Researcher: The target is a YraN family protein from Corynebacterium: MPAPILSTHNRHTDTWQPQPDPHNDALQLDAHELGRRGEEAAARFLQRHGYTIIERNVRNVAGEIDIIAAIPNTNTLAFVEVKTRRDDSYGAADAIDPAKFNRMRKAAYVWLRGKPRVTVRFDAIIILARTLKQAELTWYQEVDRGAR

The starting design is a 90-residue minibinder: MKRKKVNKIRLIIASEKDGDSKDTVKVLDENNPDAPAENYLYTGDGSISAKTLKDYFDPFTPLFDEEAKKLFKKFLKKYKKVNGLDDDED

Modelled complex:
Amino acid sequence: MPAPILSTHNRHTDTWQPQPDPHNDALQLDAHELGRRGEEAAARFLQRHGYTIIERNVRNVAGEIDIIAAIPNTNTLAFVEVKTRRDDSYGAADAIDPAKFNRMRKAAYVWLRGKPRVTVRFDAIIILARTLKQAELTWYQEVDRGAR
Amino acid sequence: MKRKKVNKIRLIIASEKDGDSKDTVKVLDENNPDAPAENYLYTGDGSISAKTLKDYFDPFTPLFDEEAKKLFKKFLKKYKKVNGLDDDED
Repeated sequence: MPAPILSTHNRHTDTWQPQPDPHNDALQLDAHELGRRGEEAAARFLQRHGYTIIERNVRNVAGEIDIIAAIPNTNTLAFVEVKTRRDDSYGAADAIDPAKFNRMRKAAYVWLRGKPRVTVRFDAIIILARTLKQAELTWYQEVDRGAR
Repeated sequence: MKRKKVNKIRLIIASEKDGDSKDTVKVLDENNPDAPAENYLYTGDGSISAKTLKDYFDPFTPLFDEEAKKLFKKFLKKYKKVNGLDDDED
């Protein structure tokens, strides 16, 4: 019997990664649809924690805000950046783009002009949707220590 | 950038390979002081109500396909039956 060709597969050792399957890619959501569904999941998760969704997908001169939610039993609004990814090669904490998060912070203060005074909190929600049968949500509350 | 609080919820609906009791729902909440360690497998011992399991699942339904939703429904029905939860909990 010929020996297995194990030693000739050095190119298949630790460098193997899941390859895109054209059929699976055709069944998978494109980036915009995945992002939209991830934002919907984040909003539902916040509601399950008693938050009230005030507004979503705000755009103004300073930037964009994915979700504005009222924290229950407080006078605090959470401004939430939502990022949805298919893999965690960079780790959940590193998925937040600092420049984009700073633009959201500026957009939040533009949105607050002329509104009653509230306490603000800036959060991030990272959703890892590896497949259409597997999801992980990580919620980072009170991102950024220099807000005061 | 600093973070003061992290909540991590992981929901995994395992594909059935043979349709047996290997359907798996895995929940991890790192900020719950009673949360099990990461990578635990919930096997349906009745310690969590069917409503609580559904509440963890429902926010993720926009991300799941119809097969995953069907698998969860089958898991939940079996979970109720095995643990004698045939009352109206929701």

How does it sit?

Modeller: Its first strand pairs with the target's K133 to Q141 through backbone hydrogen bonds. Its first helix meets the target helix bearing R37, R44 and F45, and the following loop lies against target L132 to A135. All structures and effects described here are computed, not measured.

Researcher: With that as the reference, take I9L+D55N+L63F. Binder I9 touches target F45, D55 grazes R48, and L63 meets R37 and A41. Would this mutant bind less well?

Modeller: Yes, it is predicted to. L9 keeps the old contacts, N55 rests on target R48, and F63 reaches further, to L34, G38, I127 and others. The extra contact brings no net benefit, though no substitution can be singled out.

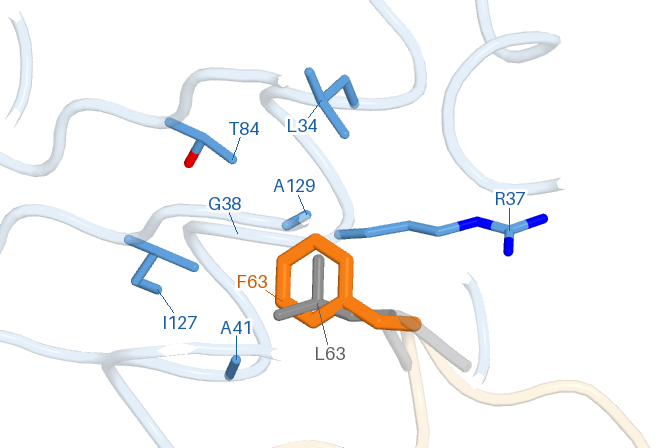
L63F near target L34, R37 and A41, with the old side chain gray, the new orange and target residues blue. In every panel, a dashed line is a polar contact in that particular model; the discussion ignores those that don't recur across predictions.

Researcher: Binder F64 lies along target L132 to A135, and D65 forms a salt bridge with K133. Does F64T+D65M compromise recognition?

Modeller: Yes, severely, in the prediction. The binder has no reliable placement. Losing both a broad aromatic surface and a charge may unseat the loop.

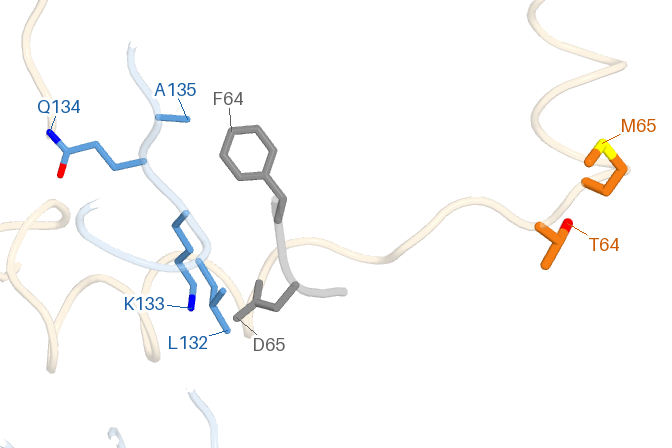
F64T+D65M overlaid on the reference pose, beside target L132 to A135.

Researcher: Binder K4 and E67 pair with target E142 and K133, respectively, and K5 touches Q141. Is binding lost with K4Y+K5W+E67Q?

Modeller: Yes, predicted binding falls steeply, and the arrangement is uncertain. Removing two salt bridges while adding two bulky rings could be responsible.

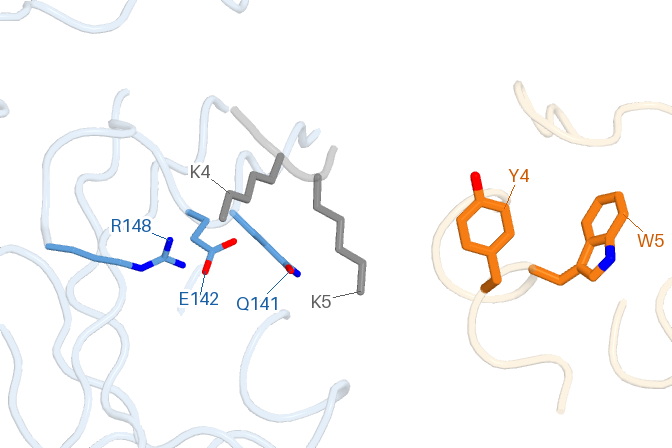
K4Y+K5W overlaid on the reference pose, near target Q141 and E142.

Researcher: Binder D58 brushes target R44, and T61 hydrogen-bonds to it. Would D58G+T61S bind less well?

Modeller: Yes, far less well by prediction, with no dependable pose. Serine keeps a hydroxyl, but glycine removes an acid near target arginines and may loosen the helix.

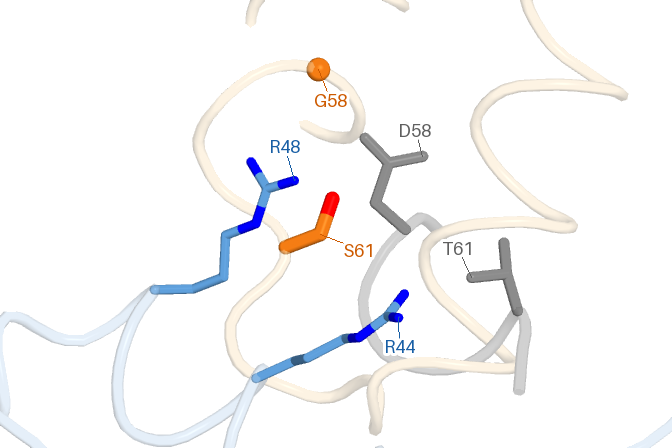
D58G+T61S overlaid on the reference pose, near target R44 and R48.

Researcher: Binder N7 pairs with target W139, L63 meets R37 and A41, and E67 bridges to K133. Does N7T+L63W+E67Y compromise recognition?

Modeller: Yes, modelled recognition suffers greatly, and the contacts are unresolved. Both mutants with a ring at 63 fare worse, which suggests crowding, although each carries other substitutions.

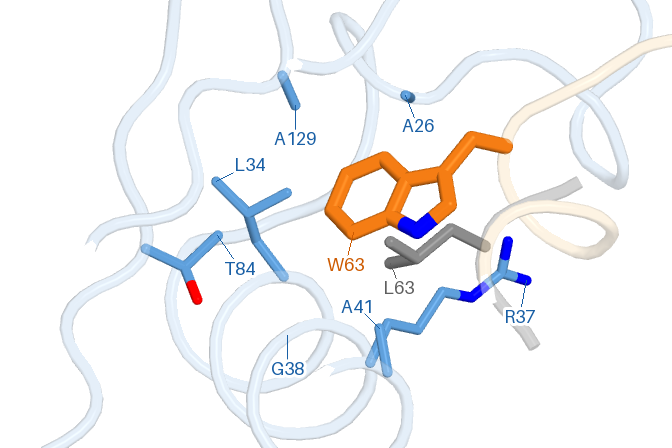
L63W among target L34, R37, G38 and A41.

Researcher: Binder M1 touches target V143, I13 makes a backbone bond with K133, and F64 covers L132 to A135. Is binding lost with M1F+I13L+F64Y?

Modeller: Yes, computed binding drops sharply, with no settled position. These fairly conservative changes offer no obvious explanation, though both mutants replacing F64 do poorly.

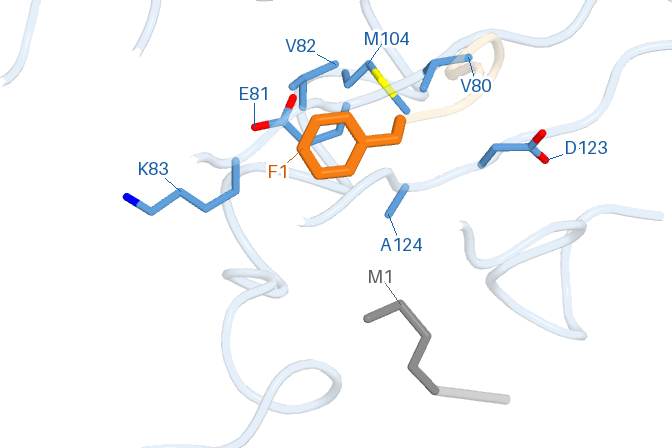
M1F overlaid on the reference pose, near target V82, K83 and M104.

Researcher: Binder D55 skims target R48, while P62 nestles against R37, E40 and R44. Would D55Y+P62W bind less well?

Modeller: Yes, weaker binding is expected, and the placement is doubtful. Tryptophan may be too large for proline's niche, or the lost acid may matter.

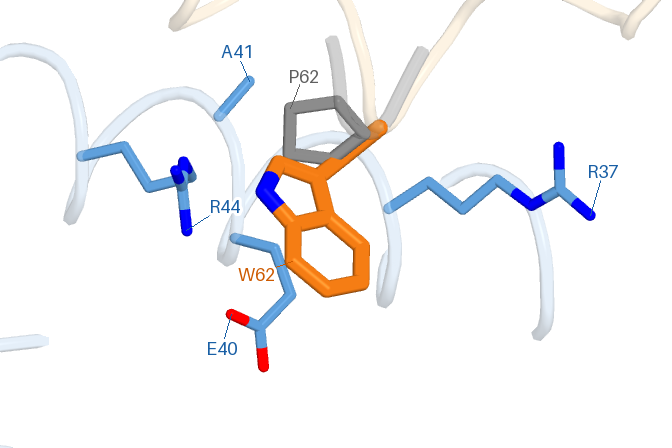
P62W beside target R37, E40, A41 and R44.

Researcher: Binder K5 touches target Q141 and bonds to its backbone. Does K5R compromise recognition?

Modeller: No, predicted recognition is about the same. Arginine keeps the charge and backbone pairing, and its added hydrogen bond to Q141 apparently counts for little. The reference keeps lysine.

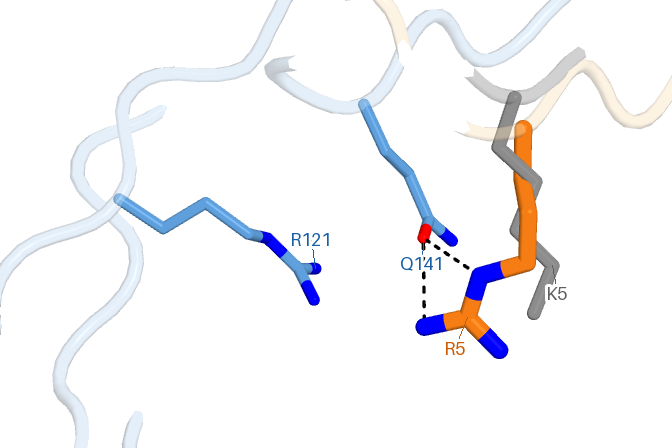
K5R near target R121 and Q141.

Researcher: Binder D65 bonds to target L132 through the backbone and bridges to K133. Is binding lost with D65E?

Modeller: Yes, modelled binding declines, and the pose becomes unreliable. The charge is unchanged, so the longer side chain probably suits this loop poorly.

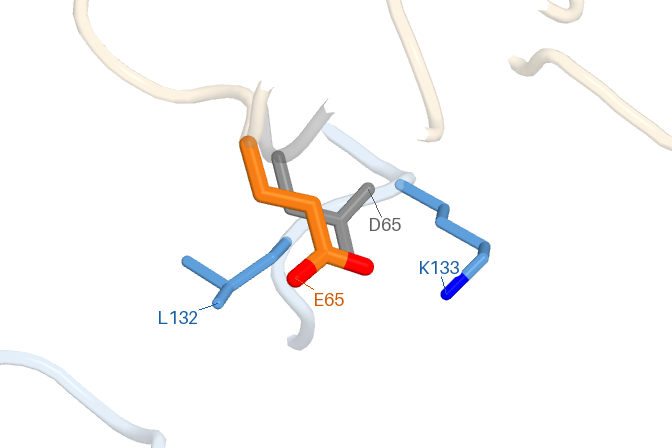
D65E overlaid on the reference pose, beside target L132 and K133.

Researcher: Binder L11 pairs with target A135, D58 grazes R44, and P62 meets R37, E40 and R44. Would L11Y+D58E+P62D bind less well?

Modeller: Yes, according to the prediction. The binder shifts: Y11 pairs with target L137 and touches F45, E58 has no lasting partner, and D62 keeps only a backbone bond to R37. The slipped strand pairing and the loss of proline's packing may both contribute.

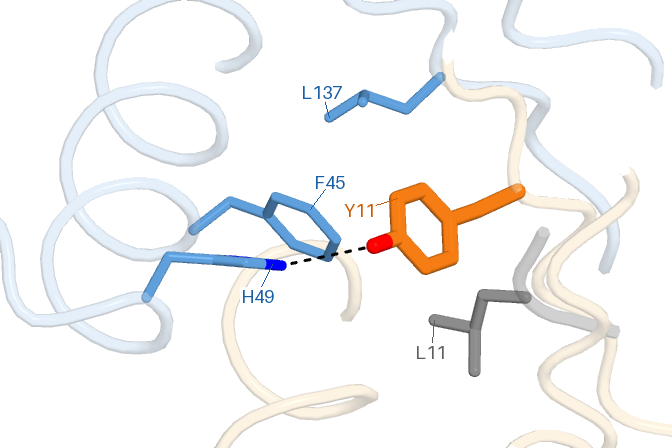
L11Y near target F45, H49 and L137, with the old binder overlaid on the new pose.

Researcher: Binder A35 is in a loop and makes no consistent target contact. Does A35L compromise recognition?

Modeller: No, predicted recognition improves greatly, and this mutant becomes the reference. L35 has no lasting target contact either, but binder F60 now reaches target E136, and binder L71 reaches K133. The effect seems indirect, perhaps through a steadier binder fold.

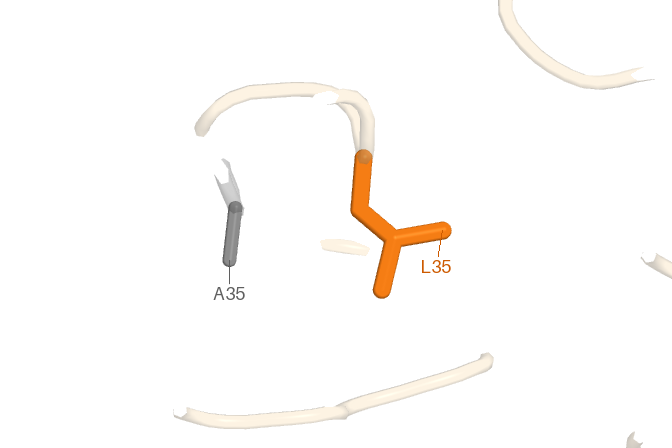
A35L with the old binder overlaid on the new pose, and no target residue close enough to draw.

Researcher: In this reference, binder D55 and E67 form salt bridges with target R48 and K133, respectively. Is binding lost with D55P+E67K?

Modeller: Yes, expected binding falls heavily, with no trustworthy arrangement. Both acids are gone, proline may disrupt the helix, and lysine could repel target K133.

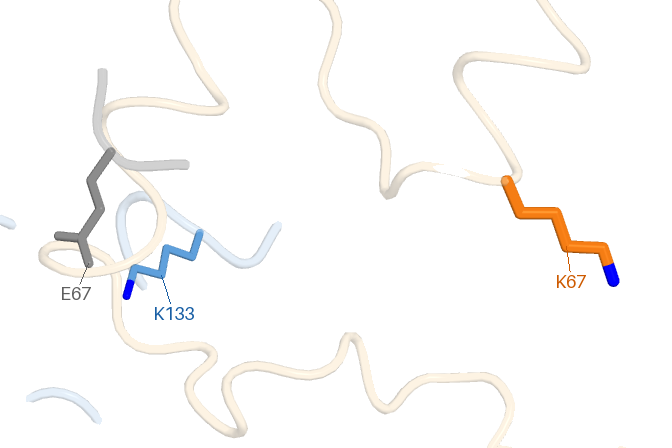
E67K overlaid on the reference pose, beside target K133.

Researcher: Binder I12 touches target W16 and Q134, N39 has no regular partner, and T61 hydrogen-bonds to R44. Would I12E+N39K+T61E bind less well?

Modeller: No, it is predicted to bind better, and all three substitutions join the reference. E12 keeps only target Q134, K39 still has no partner, and E61 forms a salt bridge with R44. That charge pair is a plausible reason, but it is not isolated.

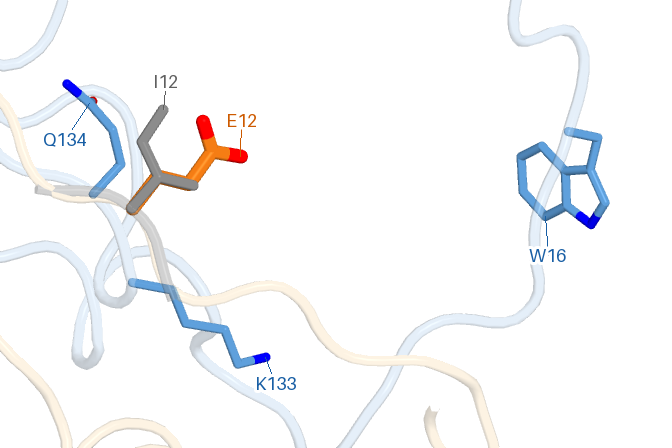
I12E near target W16, K133 and Q134.

Researcher: Binder I13 pairs with target K133, F60 covers A135 to L137, and E61 bridges to R44. Does I13V+F60I+E61M compromise recognition?

Modeller: Yes, computed recognition weakens. V13 keeps its backbone bond, but I60 reaches only target A135, M61 has no stable partner, and binder D58 loses a salt bridge to R48. Reduced packing and fewer charge pairs probably share the cost.

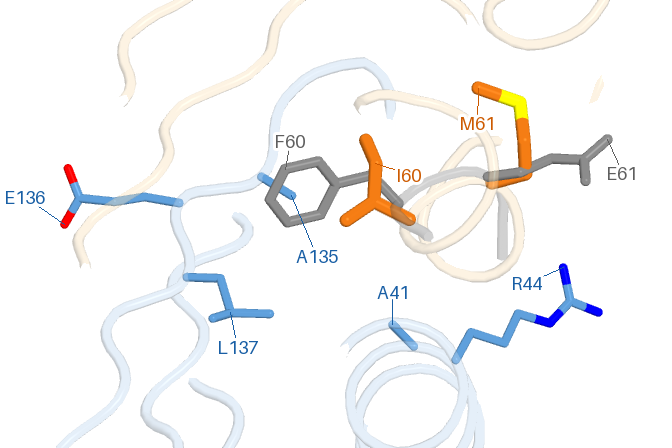
F60I+E61M near target R44 and A135 to L137.

Researcher: Binder P59 touches target R44, F45 and R48, while D65 now contacts only L132. Is binding lost with P59V+D65S?

Modeller: No, predicted binding is gained, and both substitutions are kept. V59 touches just target F45, and S65 retains the backbone bond to L132. Binder R3 gains target A93, but several contacts disappear, including E67's with K133. Valine may suit the hydrophobic F45, and short serine the loop, though the contacts do not clearly explain the gain.

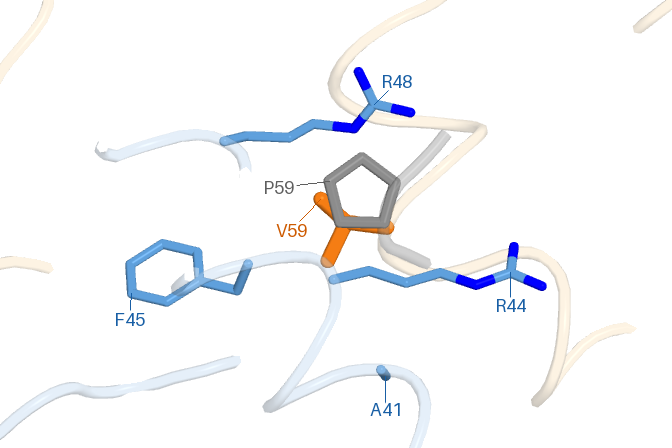
P59V near target A41, R44, F45 and R48.

Researcher: Binder R10 forms a salt bridge with target E136. Would R10P bind less well?

Modeller: Yes, far less well in the prediction, with no credible pose. Proline removes the charge and lacks a backbone amide hydrogen, so it probably also distorts the pairing strand.

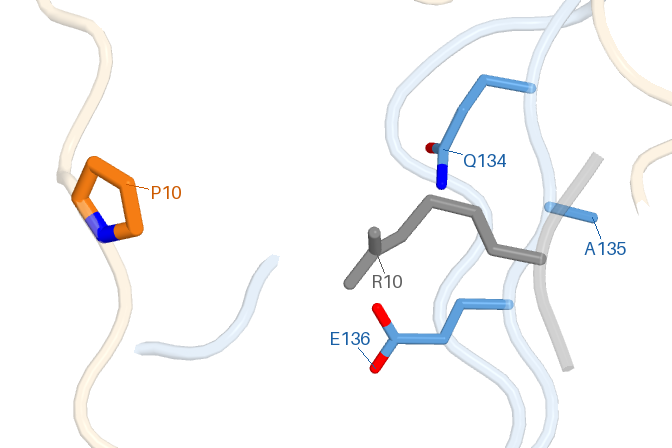
R10P overlaid on the reference pose, beside target Q134 to E136.

Researcher: Which design is best overall?

Modeller: The one carrying I12E+A35L+N39K+P59V+T61E+D65S, which has a confidently modelled interface and is predicted to bind far better than the start: MKRKKVNKIRLEIASEKDGDSKDTVKVLDENNPDLPAEKYLYTGDGSISAKTLKDYFDVFEPLFSEEAKKLFKKFLKKYKKVNGLDDDED

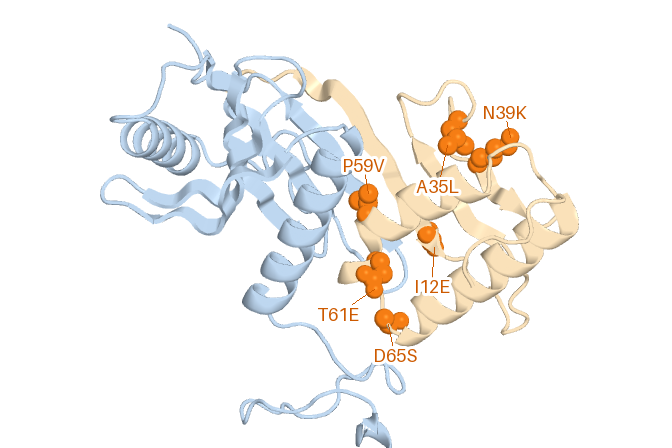
The final complex, with the target pale blue, the binder pale orange and side chains that differ from the start as orange spheres.

Researcher: What does this target want from a binder?

Modeller: The predictions favor an unbroken strand paired with target K133 to Q141, with binder K4 facing E142, and K8 and R10 facing E136. They favor acids at binder 55, 58 and 61 against target R48 and R44. Hydrophobic I9 and V59 meet target F45, while phenylalanines at binder 60 and 64 cover K133 to L137. Near target R37 they favor the compact P62 and L63, with a short residue at binder 65 and leucine at 35, away from the interface.

They disfavor proline in the pairing strand and a longer side chain at 65. Rings at 62 or 63 and replacements of D55, F60, F64 or E67 also look risky, though that evidence comes only from combined substitutions.